Engineer: The target is the sugar-specific transcriptional regulator TrmB from Haloferacales: MQQTVPTIEVPGELNSPAAKLVYLYLTTHDGASITDLQDGLEMKKISLYSILGTLSKRGFVRQDEERYHIAN

The starting binder is this nanobody, numbered sequentially along its chain: QVQLQESGGGLVAAGGSLRLSCAASGNTSGIILMGWYRQAPGKERELVASIFSDGETYYADSVKGRFTISRDNAKNTVYLAMASLKPEDTAVYYCAALLTVGSSAGSRRGNLVFYWGQGTQVTVSS

Co-folded model of the target and the binder:
């Protein structure tokens, strides 16, 4: 029987400064690409994808082609 | 929807080499990155190496120059070549993949989801 390991970040409302920054950036922009986020927040791509995965799991973010948006 | 099968772990003497493999099967469209994480007893899981769909790679500082991640695009398989192994590399190594799931046909729309393998033990003896 195979089990999947849950996500790395703890559930709950945005409890890391990095996650809050990504959320705020997306709130104040009409979507953003990974490059936009890298440039705007000066964060590594691997870190951004980890955060986006967590935000998406929590229902805050969705992807549309190359852009990431706050989800409603 | 996606399953990850790891192989290649084992016991090896310090200074030795191992090659880990991770095959992704199922609905593999939408893979953004694949990579390897490791967790030693009593420590948190840490990123070791990743390869993005565009071929860009990332390595943790502790493994740069010793480990190489590569991908066989035709098989959705990622490899971690581990050389100059040290006792500090002893850990359970997990394959991970980040995908967009829930997409409409022909579009990359949906949620980002991490999938994980069961892990493979690497033990480096002095």
């Amino acid at each position: 029987m195979q089990q999947t390991v849950p996500t790395i970040e703890v559930p709950g409302e945005l409890n890391s400064p990095a996650a809050k920054l990504v959320y705020l950036y997306l709130t104040t922009h009409d979507g953003a690409s990974i490059t936009d986020l890298q440039d705007g927040l000066e964060m590594k791509k691997i870190s951004l994808y980890s955060i986006l995965g967590t935000l998406s799991k929590r229902g805050f973010v969705r992807q549309d082609e190359e852009r990431y948006h706050i989800a409603n | 929807q996606v399953q990850l099968q790891e192989s290649g772990g084992g016991l090896v003497a310090a200074g030795g080499s191992l090659r880990l493999s991770c095959a992704a099967s199922g609905n593999t469209s939408g893979i953004i990155l694949m990579g390897w994480y490791r967790q030693a007893p009593g420590k948190e899981r840490e990123l070791v190496a990743s390869i993005f769909s565009d071929g860009e790679t990332y390595y943790a500082d502790s493994v740069k120059g010793r480990f190489t991640i590569s991908r066989d695009n035709a098989k959705n398989t990622v490899y971690l070549a581990m050389a100059s192994l040290k006792p500090e590399d002893t850990a359970v190594y997990y394959c991970a993949a980040l995908l967009t799931v829930g997409s409409s046909a022909g579009s990359r729309r949906g949620n980002l989801v991490f999938y994980w393998g069961q892990g493979t033990q690497v033990t480096v003896s002095s």

Analyst: Every structure and binding effect discussed here is inferred by computation rather than observed.

Engineer: The first trial changes the binder at Tyr58→Asp, Arg108→Leu, Gly110→Pro and Val113→Thr. What happens?

Analyst: The set is computed to be strongly unfavorable, with no reliable pose. In the starting design, our parent, Tyr58 rests against target Ile46, while Arg108 and Gly110 pair backbone to backbone with target Glu65 and Gln63. Proline lacks an amide hydrogen and could disrupt that pairing, though its effect isn't isolated.

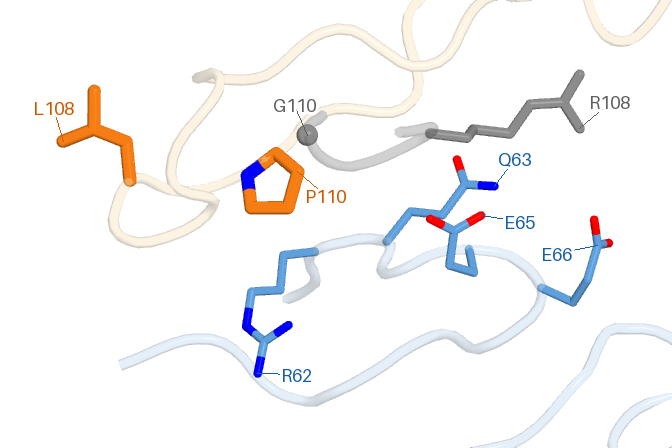
Arg108→Leu and Gly110→Pro laid onto the parent's pose near target Gln63 and Glu65, with old side chains gray, new ones orange and target residues blue. Throughout, dashed lines are the polar contacts of just the one model drawn; some don't hold up in repeat predictions, and the text doesn't count them.

Engineer: What about Ser50→Arg, Phe52→Leu, Tyr58→Arg and Ser107→Thr?

Analyst: Together they are computed to be very unfavorable, and the binder's placement becomes uncertain. Its Phe52 covers target Lys45, Ile46 and Tyr49, and Tyr58 also meets Ile46. Removing both rings while adding positive charge near that lysine may spoil the patch.

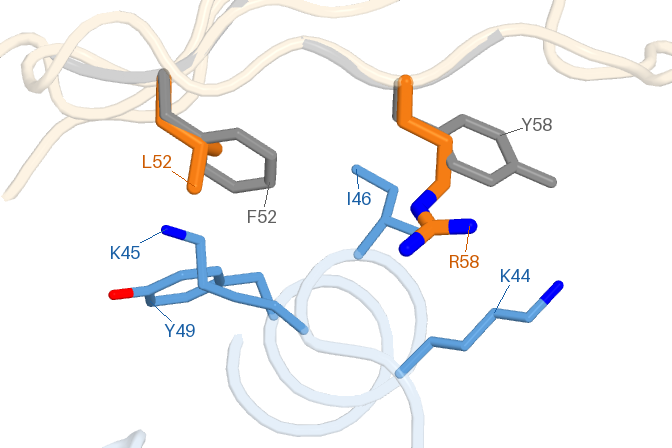
Tyr58→Arg and Phe52→Leu on the parent's pose, beside target Lys45, Ile46 and Tyr49.

Engineer: And Ile32→Val alone, in CDR1?

Analyst: That is computed to be unfavorable. Ile32 leans against target Tyr49, and the shorter valine may reach it less well, but there is no dependable pose to check.

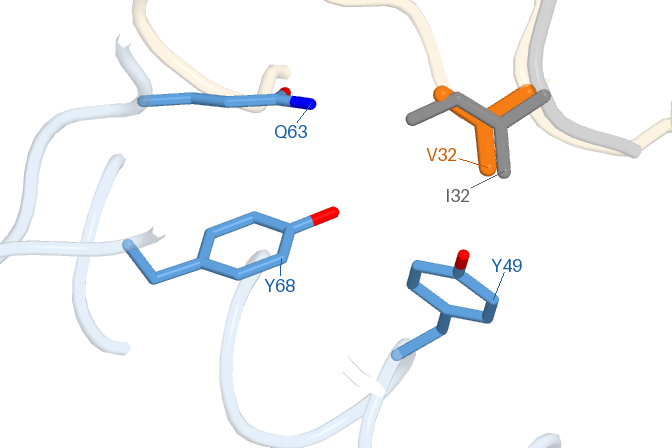
Ile32→Val with target Tyr49, Gln63 and Tyr68.

Engineer: How does Asn111→Arg in CDR3 fare?

Analyst: On this parent, it is computed to be unfavorable. The asparagine only grazes target Ser56 and Val61, and the variant can't be placed reliably, so the contacts offer no explanation.

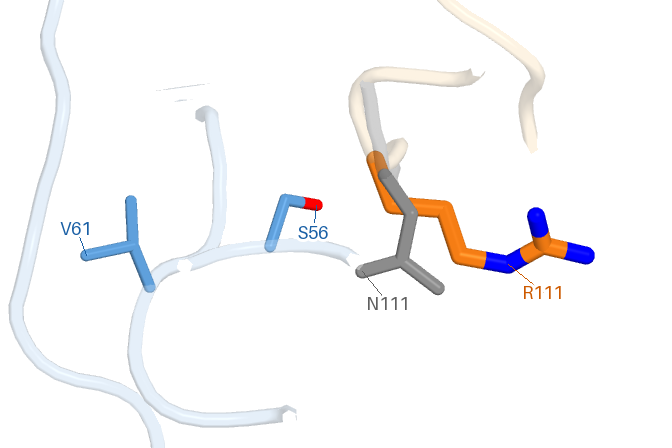
Asn111→Arg near target Ser56 and Val61.

Engineer: Suppose Thr100→Ile, Gly110→Pro and Asn111→Arg come together.

Analyst: The combination is computed to be strongly unfavorable and leaves the pose unresolved. The parent hydrogen-bonds to target Gln63 through Thr100 and the backbone of Gly110. Isoleucine has no hydroxyl and proline constrains the backbone, so both links could suffer.

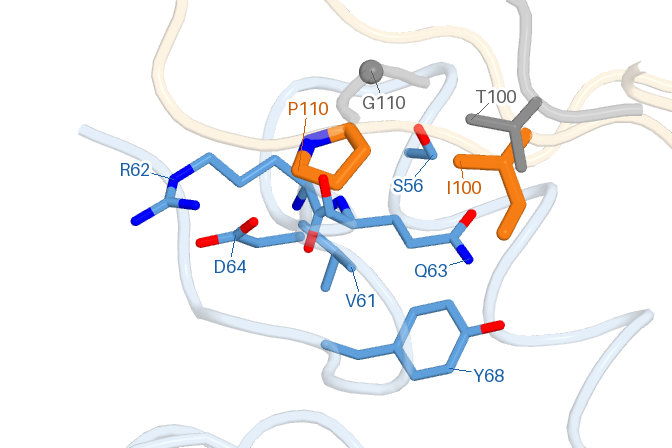
Thr100→Ile and Gly110→Pro on the parent's pose, around target Arg62, Gln63 and Asp64.

Engineer: What does Phe114→Tyr do?

Analyst: It is computed to be about neutral, so the parent stays. Tyrosine keeps the ring's contact with target Ser50 and reaches target Gly53, while binder Arg108 loses its packing against target Gln63, perhaps offsetting the gain.

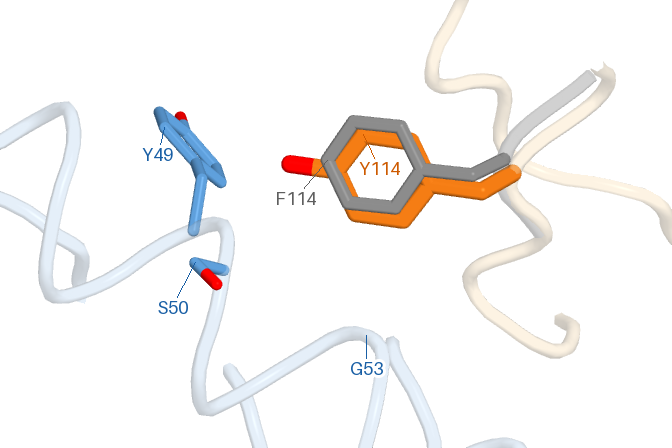
Phe114→Tyr beside target Tyr49, Ser50 and Gly53.

Engineer: Next are Ser103→Ile, Arg109→Glu, Gly110→Ser and Phe114→Glu, all in CDR3.

Analyst: These are computed to be favorable, and the variant becomes the parent. Arg109 formed salt bridges with target Asp64 and Glu65; Glu109 pairs with target Arg62 instead. Ile103 also lies against that arginine, where serine had no stable contact, and Ser110 preserves the backbone bond to target Gln63. Binder Leu112 gains target Gly53, although Glu114 leaves target Ser50, and binder Thr100 and Arg108 let go of Gln63. Engaging Arg62 through both charge and packing plausibly helps, but no single change can take the credit.

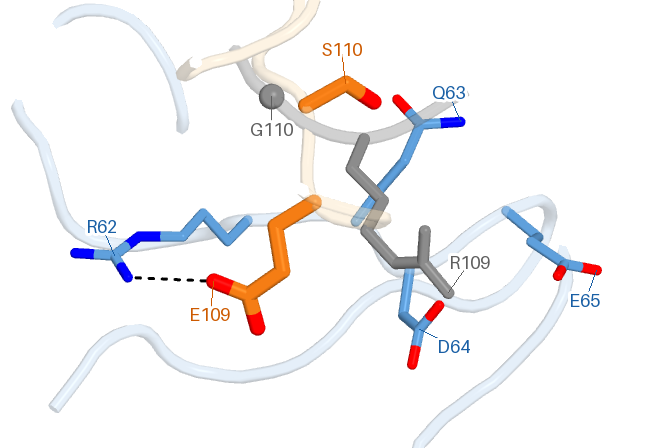
Arg109→Glu and Gly110→Ser along target Arg62, Gln63, Asp64 and Glu65.

Engineer: From there, what about Asn111→Asp, Leu112→Phe and Glu114→Asp?

Analyst: This trial is computed to be highly unfavorable, without a trustworthy pose. Leu112 nestles among target Leu52, Gly53 and Tyr68, where a phenyl ring may be too bulky. The other changed positions have little contact, though they could affect the loop's shape.

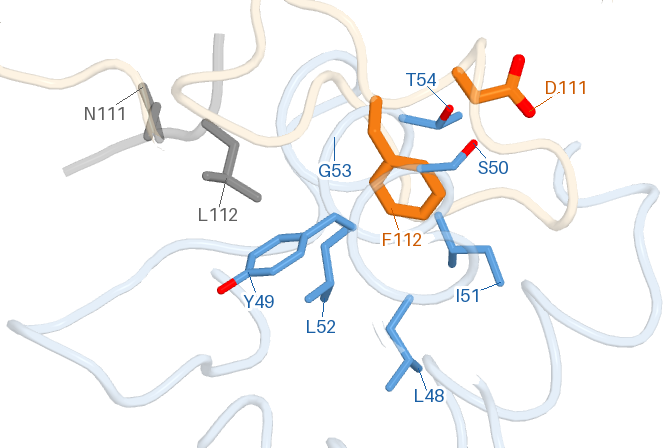
Leu112→Phe and Asn111→Asp on the parent's pose, near target Leu52 and Gly53.

Engineer: And Leu98→Tyr, Arg108→Leu, Glu109→Arg and Ser110→Val?

Analyst: They are computed to be strongly unfavorable, and no clear pose emerges. In this parent, Arg108 forms salt bridges with target Asp64 and Glu65, and Glu109 with target Arg62. The changes remove that charge matching, a likely cost, and tyrosine may crowd target Tyr49 where Leu98 fits.

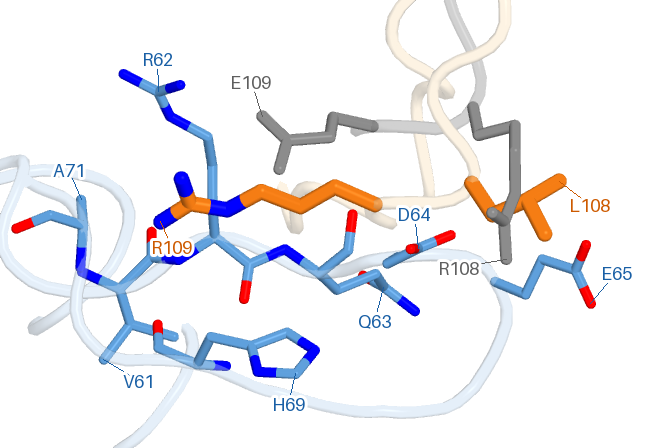
Glu109→Arg and Arg108→Leu on the parent's pose, with target Arg62, Asp64 and Glu65.

Engineer: How about Gly102→Pro, Ile103→Val, Glu109→Arg and Ser110→Gly?

Analyst: The result is computed to be unfavorable. Val103 loses isoleucine's contact with target Arg62, and Arg109 puts a like charge beside it in place of a salt bridge. Gly110 keeps the backbone bond, and position 102 stays off the target. Binder Thr100 and Arg108 regain hydrogen bonds to target Gln63 and Glu65, apparently too little to compensate.

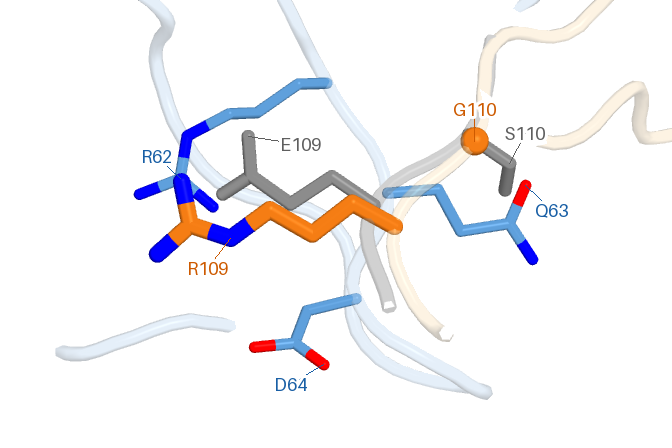
Glu109→Arg and Ser110→Gly beside target Arg62, Gln63 and Asp64.

Engineer: What follows from Ile32→Tyr, Ser50→Lys, Asn111→Asp and Leu112→Pro?

Analyst: That group is computed to be very unfavorable, with the placement in doubt. Besides its side-chain packing, Leu112 makes a backbone hydrogen bond to target Ser56, and proline could disturb both. Larger residues at binder positions 32 and 50 might also crowd target Tyr49 and Ile46.

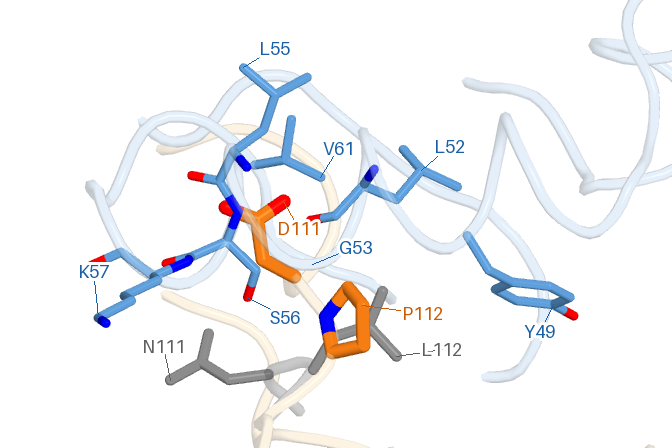
Leu112→Pro and Asn111→Asp on the parent's pose, near target Leu52, Gly53 and Ser56.

Engineer: What does Asn111→Arg do on the current parent?

Analyst: Here it is computed to be favorable, and it is carried forward. Asparagine brushes target Ser56, Val61 and Arg62; arginine brushes Ser56 and Gln63. Such faint contacts don't explain the gain. The same change hurt the starting design, so its effect seems to depend on the altered CDR3 around it.

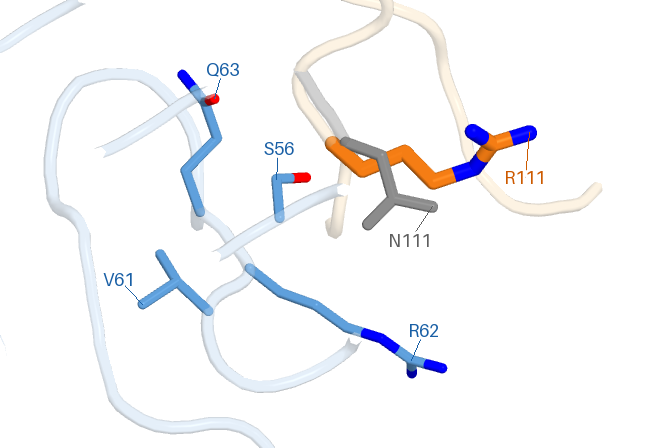
Asn111→Arg with target Ser56, Val61, Arg62 and Gln63.

Engineer: And Thr28→Ile in CDR1?

Analyst: Its effect is computed to be roughly neutral, and it isn't kept. Neither residue makes lasting contact with the target.

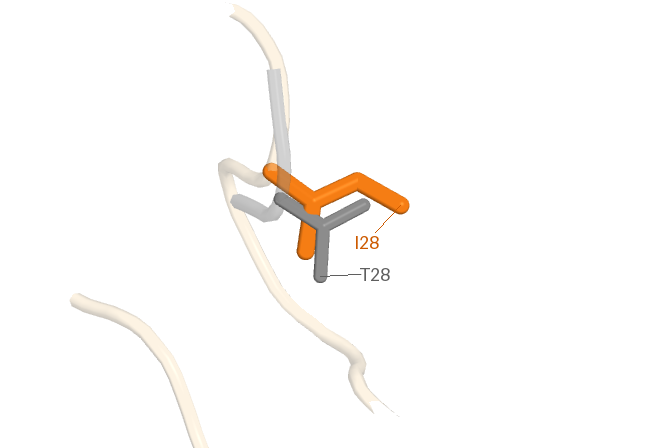
Thr28→Ile, with no target residue close enough to draw.

Engineer: Take Ile32→Phe, Asp54→Gln, Leu98→Tyr and Leu112→Ile.

Analyst: Collectively they are computed to be strongly unfavorable, giving no reliable pose. Ile32 and Leu98 both meet target Tyr49, where added rings may not fit. Glutamine gives up the charge that pairs Asp54 with target Lys45, and isoleucine branches differently from Leu112. Any of these could contribute.

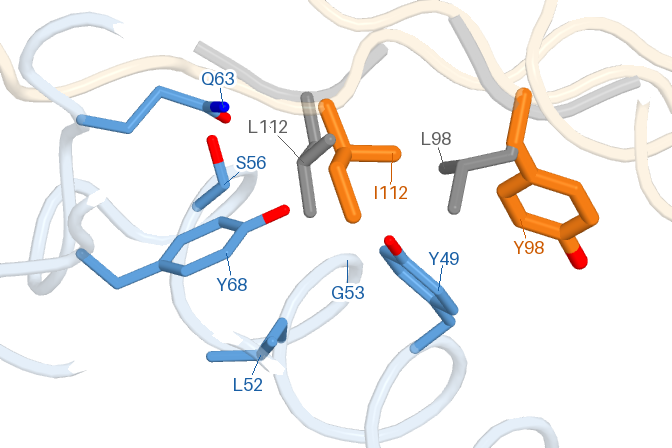
Leu112→Ile and Leu98→Tyr on the parent's pose, among target Tyr49, Leu52 and Tyr68.

Engineer: What of Phe52→Ile, Tyr58→Arg, Leu98→Arg and Arg108→Ala?

Analyst: These are computed to be heavily unfavorable, and the complex is uncertain. Binder Phe52, Tyr58 and Leu98 together cover target Ile46 and Tyr49, a largely nonpolar surface that probably suits arginines poorly. Alanine also cannot make Arg108's salt bridges to target Asp64 and Glu65.

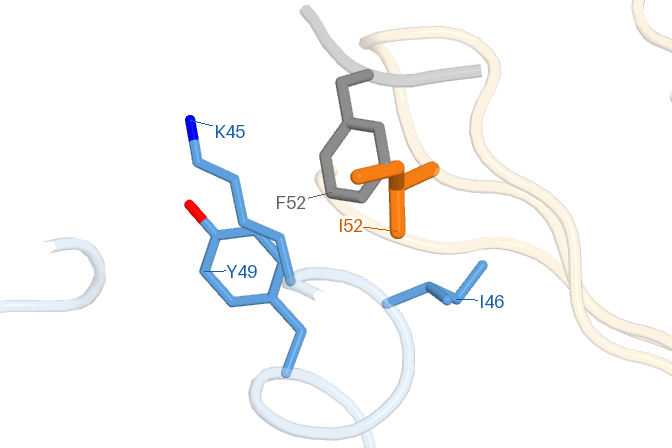
Phe52→Ile beside target Lys45, Ile46 and Tyr49.

Engineer: How does Glu56→Asp in CDR2 do?

Analyst: Alone, it is computed to be unfavorable. The shorter acid keeps the salt bridge to target Lys45 and adds packing against it, so the contacts don't account for the loss.

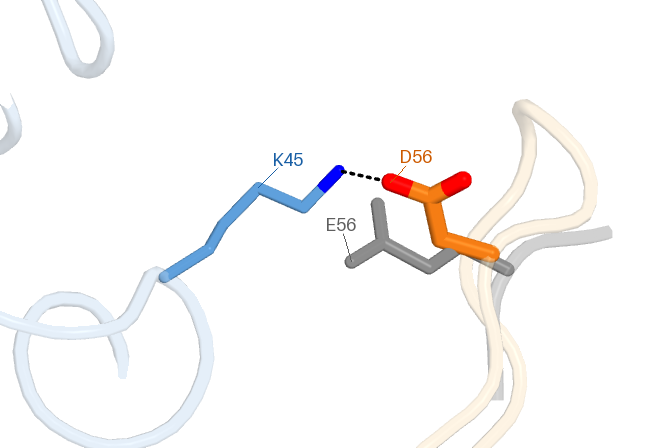
Glu56→Asp beside target Lys45.

Engineer: And Glu56→Asp with Thr100→Gly and Gly102→Pro?

Analyst: That combination is computed to be favorable and becomes the parent. Asp56 again pairs with and lies against target Lys45. Gly100, like threonine, only skims target Gln63, and position 102 still has no stable contact. Elsewhere, binder Leu112 gains packing against target Ser56 and Gln63, though binder Glu109 nears the like charge of target Asp64. Since Asp56 alone hurt, the glycine and proline may help by reshaping CDR3, but their effects aren't separated.

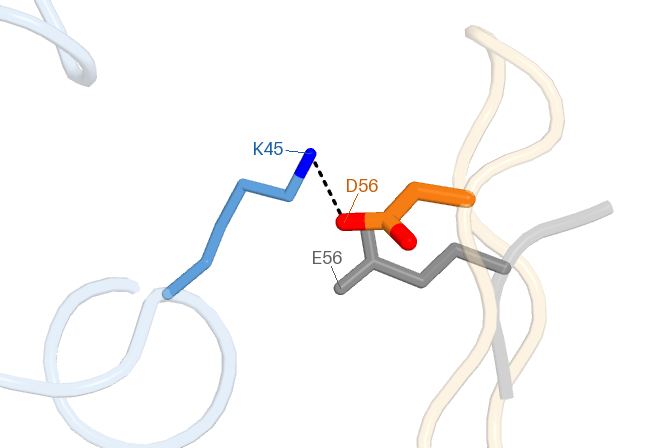
Glu56→Asp in the combined variant, with target Lys45.

Engineer: What about Leu33→Gln, Phe52→Leu and Arg111→Phe?

Analyst: This set is computed to be unfavorable. Leu52 still meets target Lys45 and Tyr49 but misses Ile46, and binder Asp56 loses its packing against Lys45. Gln33 keeps the Tyr49 contact with a more polar side chain, while position 111 remains peripheral. Thinner nonpolar cover over the target helix may be the cost.

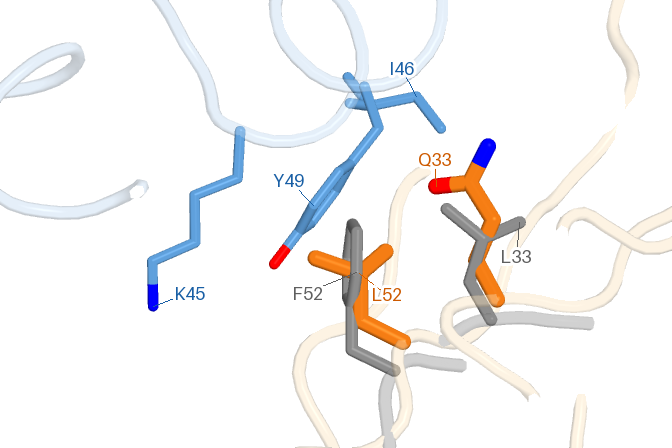
Phe52→Leu and Leu33→Gln near target Lys45, Ile46 and Tyr49.

Engineer: Which design comes out best overall?

Analyst: The one carrying Glu56→Asp, Thr100→Gly, Gly102→Pro, Ser103→Ile, Arg109→Glu, Gly110→Ser, Asn111→Arg and Phe114→Glu. It is computed to be far more favorable than the start, with a confidently predicted interface.

Its sequence is: QVQLQESGGGLVAAGGSLRLSCAASGNTSGIILMGWYRQAPGKERELVASIFSDGDTYYADSVKGRFTISRDNAKNTVYLAMASLKPEDTAVYYCAALLGVPISAGSRESRLVEYWGQGTQVTVSS

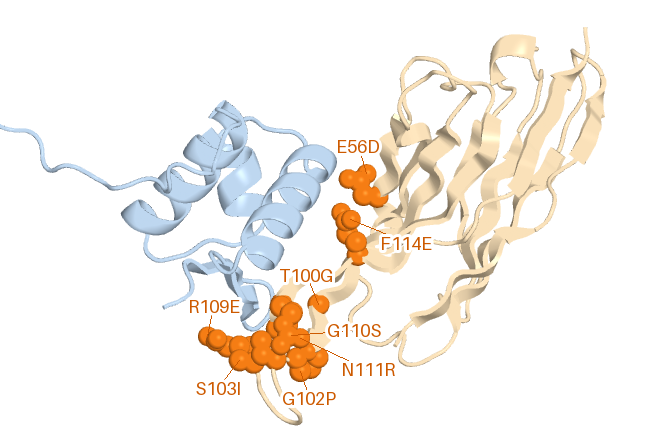
The whole final complex, with the target pale blue, the binder pale orange and side chains that differ from the start as orange spheres.

Engineer: So what does this target want from a binder?

Analyst: On the target's helical face, the predictions favor nonpolar cover: binder Ile32, Leu33 and Leu98 around target Tyr49, binder Leu47 and Tyr58 against target Ile46, and the binder's aromatic Phe52 spanning both. Acids at binder positions 54 and 56 pair with target Lys45. A leucine at 112 fits among target Leu52, Gly53, Ser56, Gln63 and Tyr68.

Along the target's strand, they favor a small residue at binder position 110 that keeps the backbone bond to target Gln63, with matched charges beside it. Binder Arg108 faces target Asp64, while binder Glu109 and the nonpolar Ile103 engage target Arg62.

The predictions argue against shortening binder Ile32. They also disfavor sets that put proline at 110, replace Leu112, remove the rings at 52 or 58, enlarge 32 or 98, strip the charge from 108 or return arginine to 109, though those warnings rest on combined changes. Positions 56 and 111 depend on context, so a change there is best judged again whenever CDR3 changes.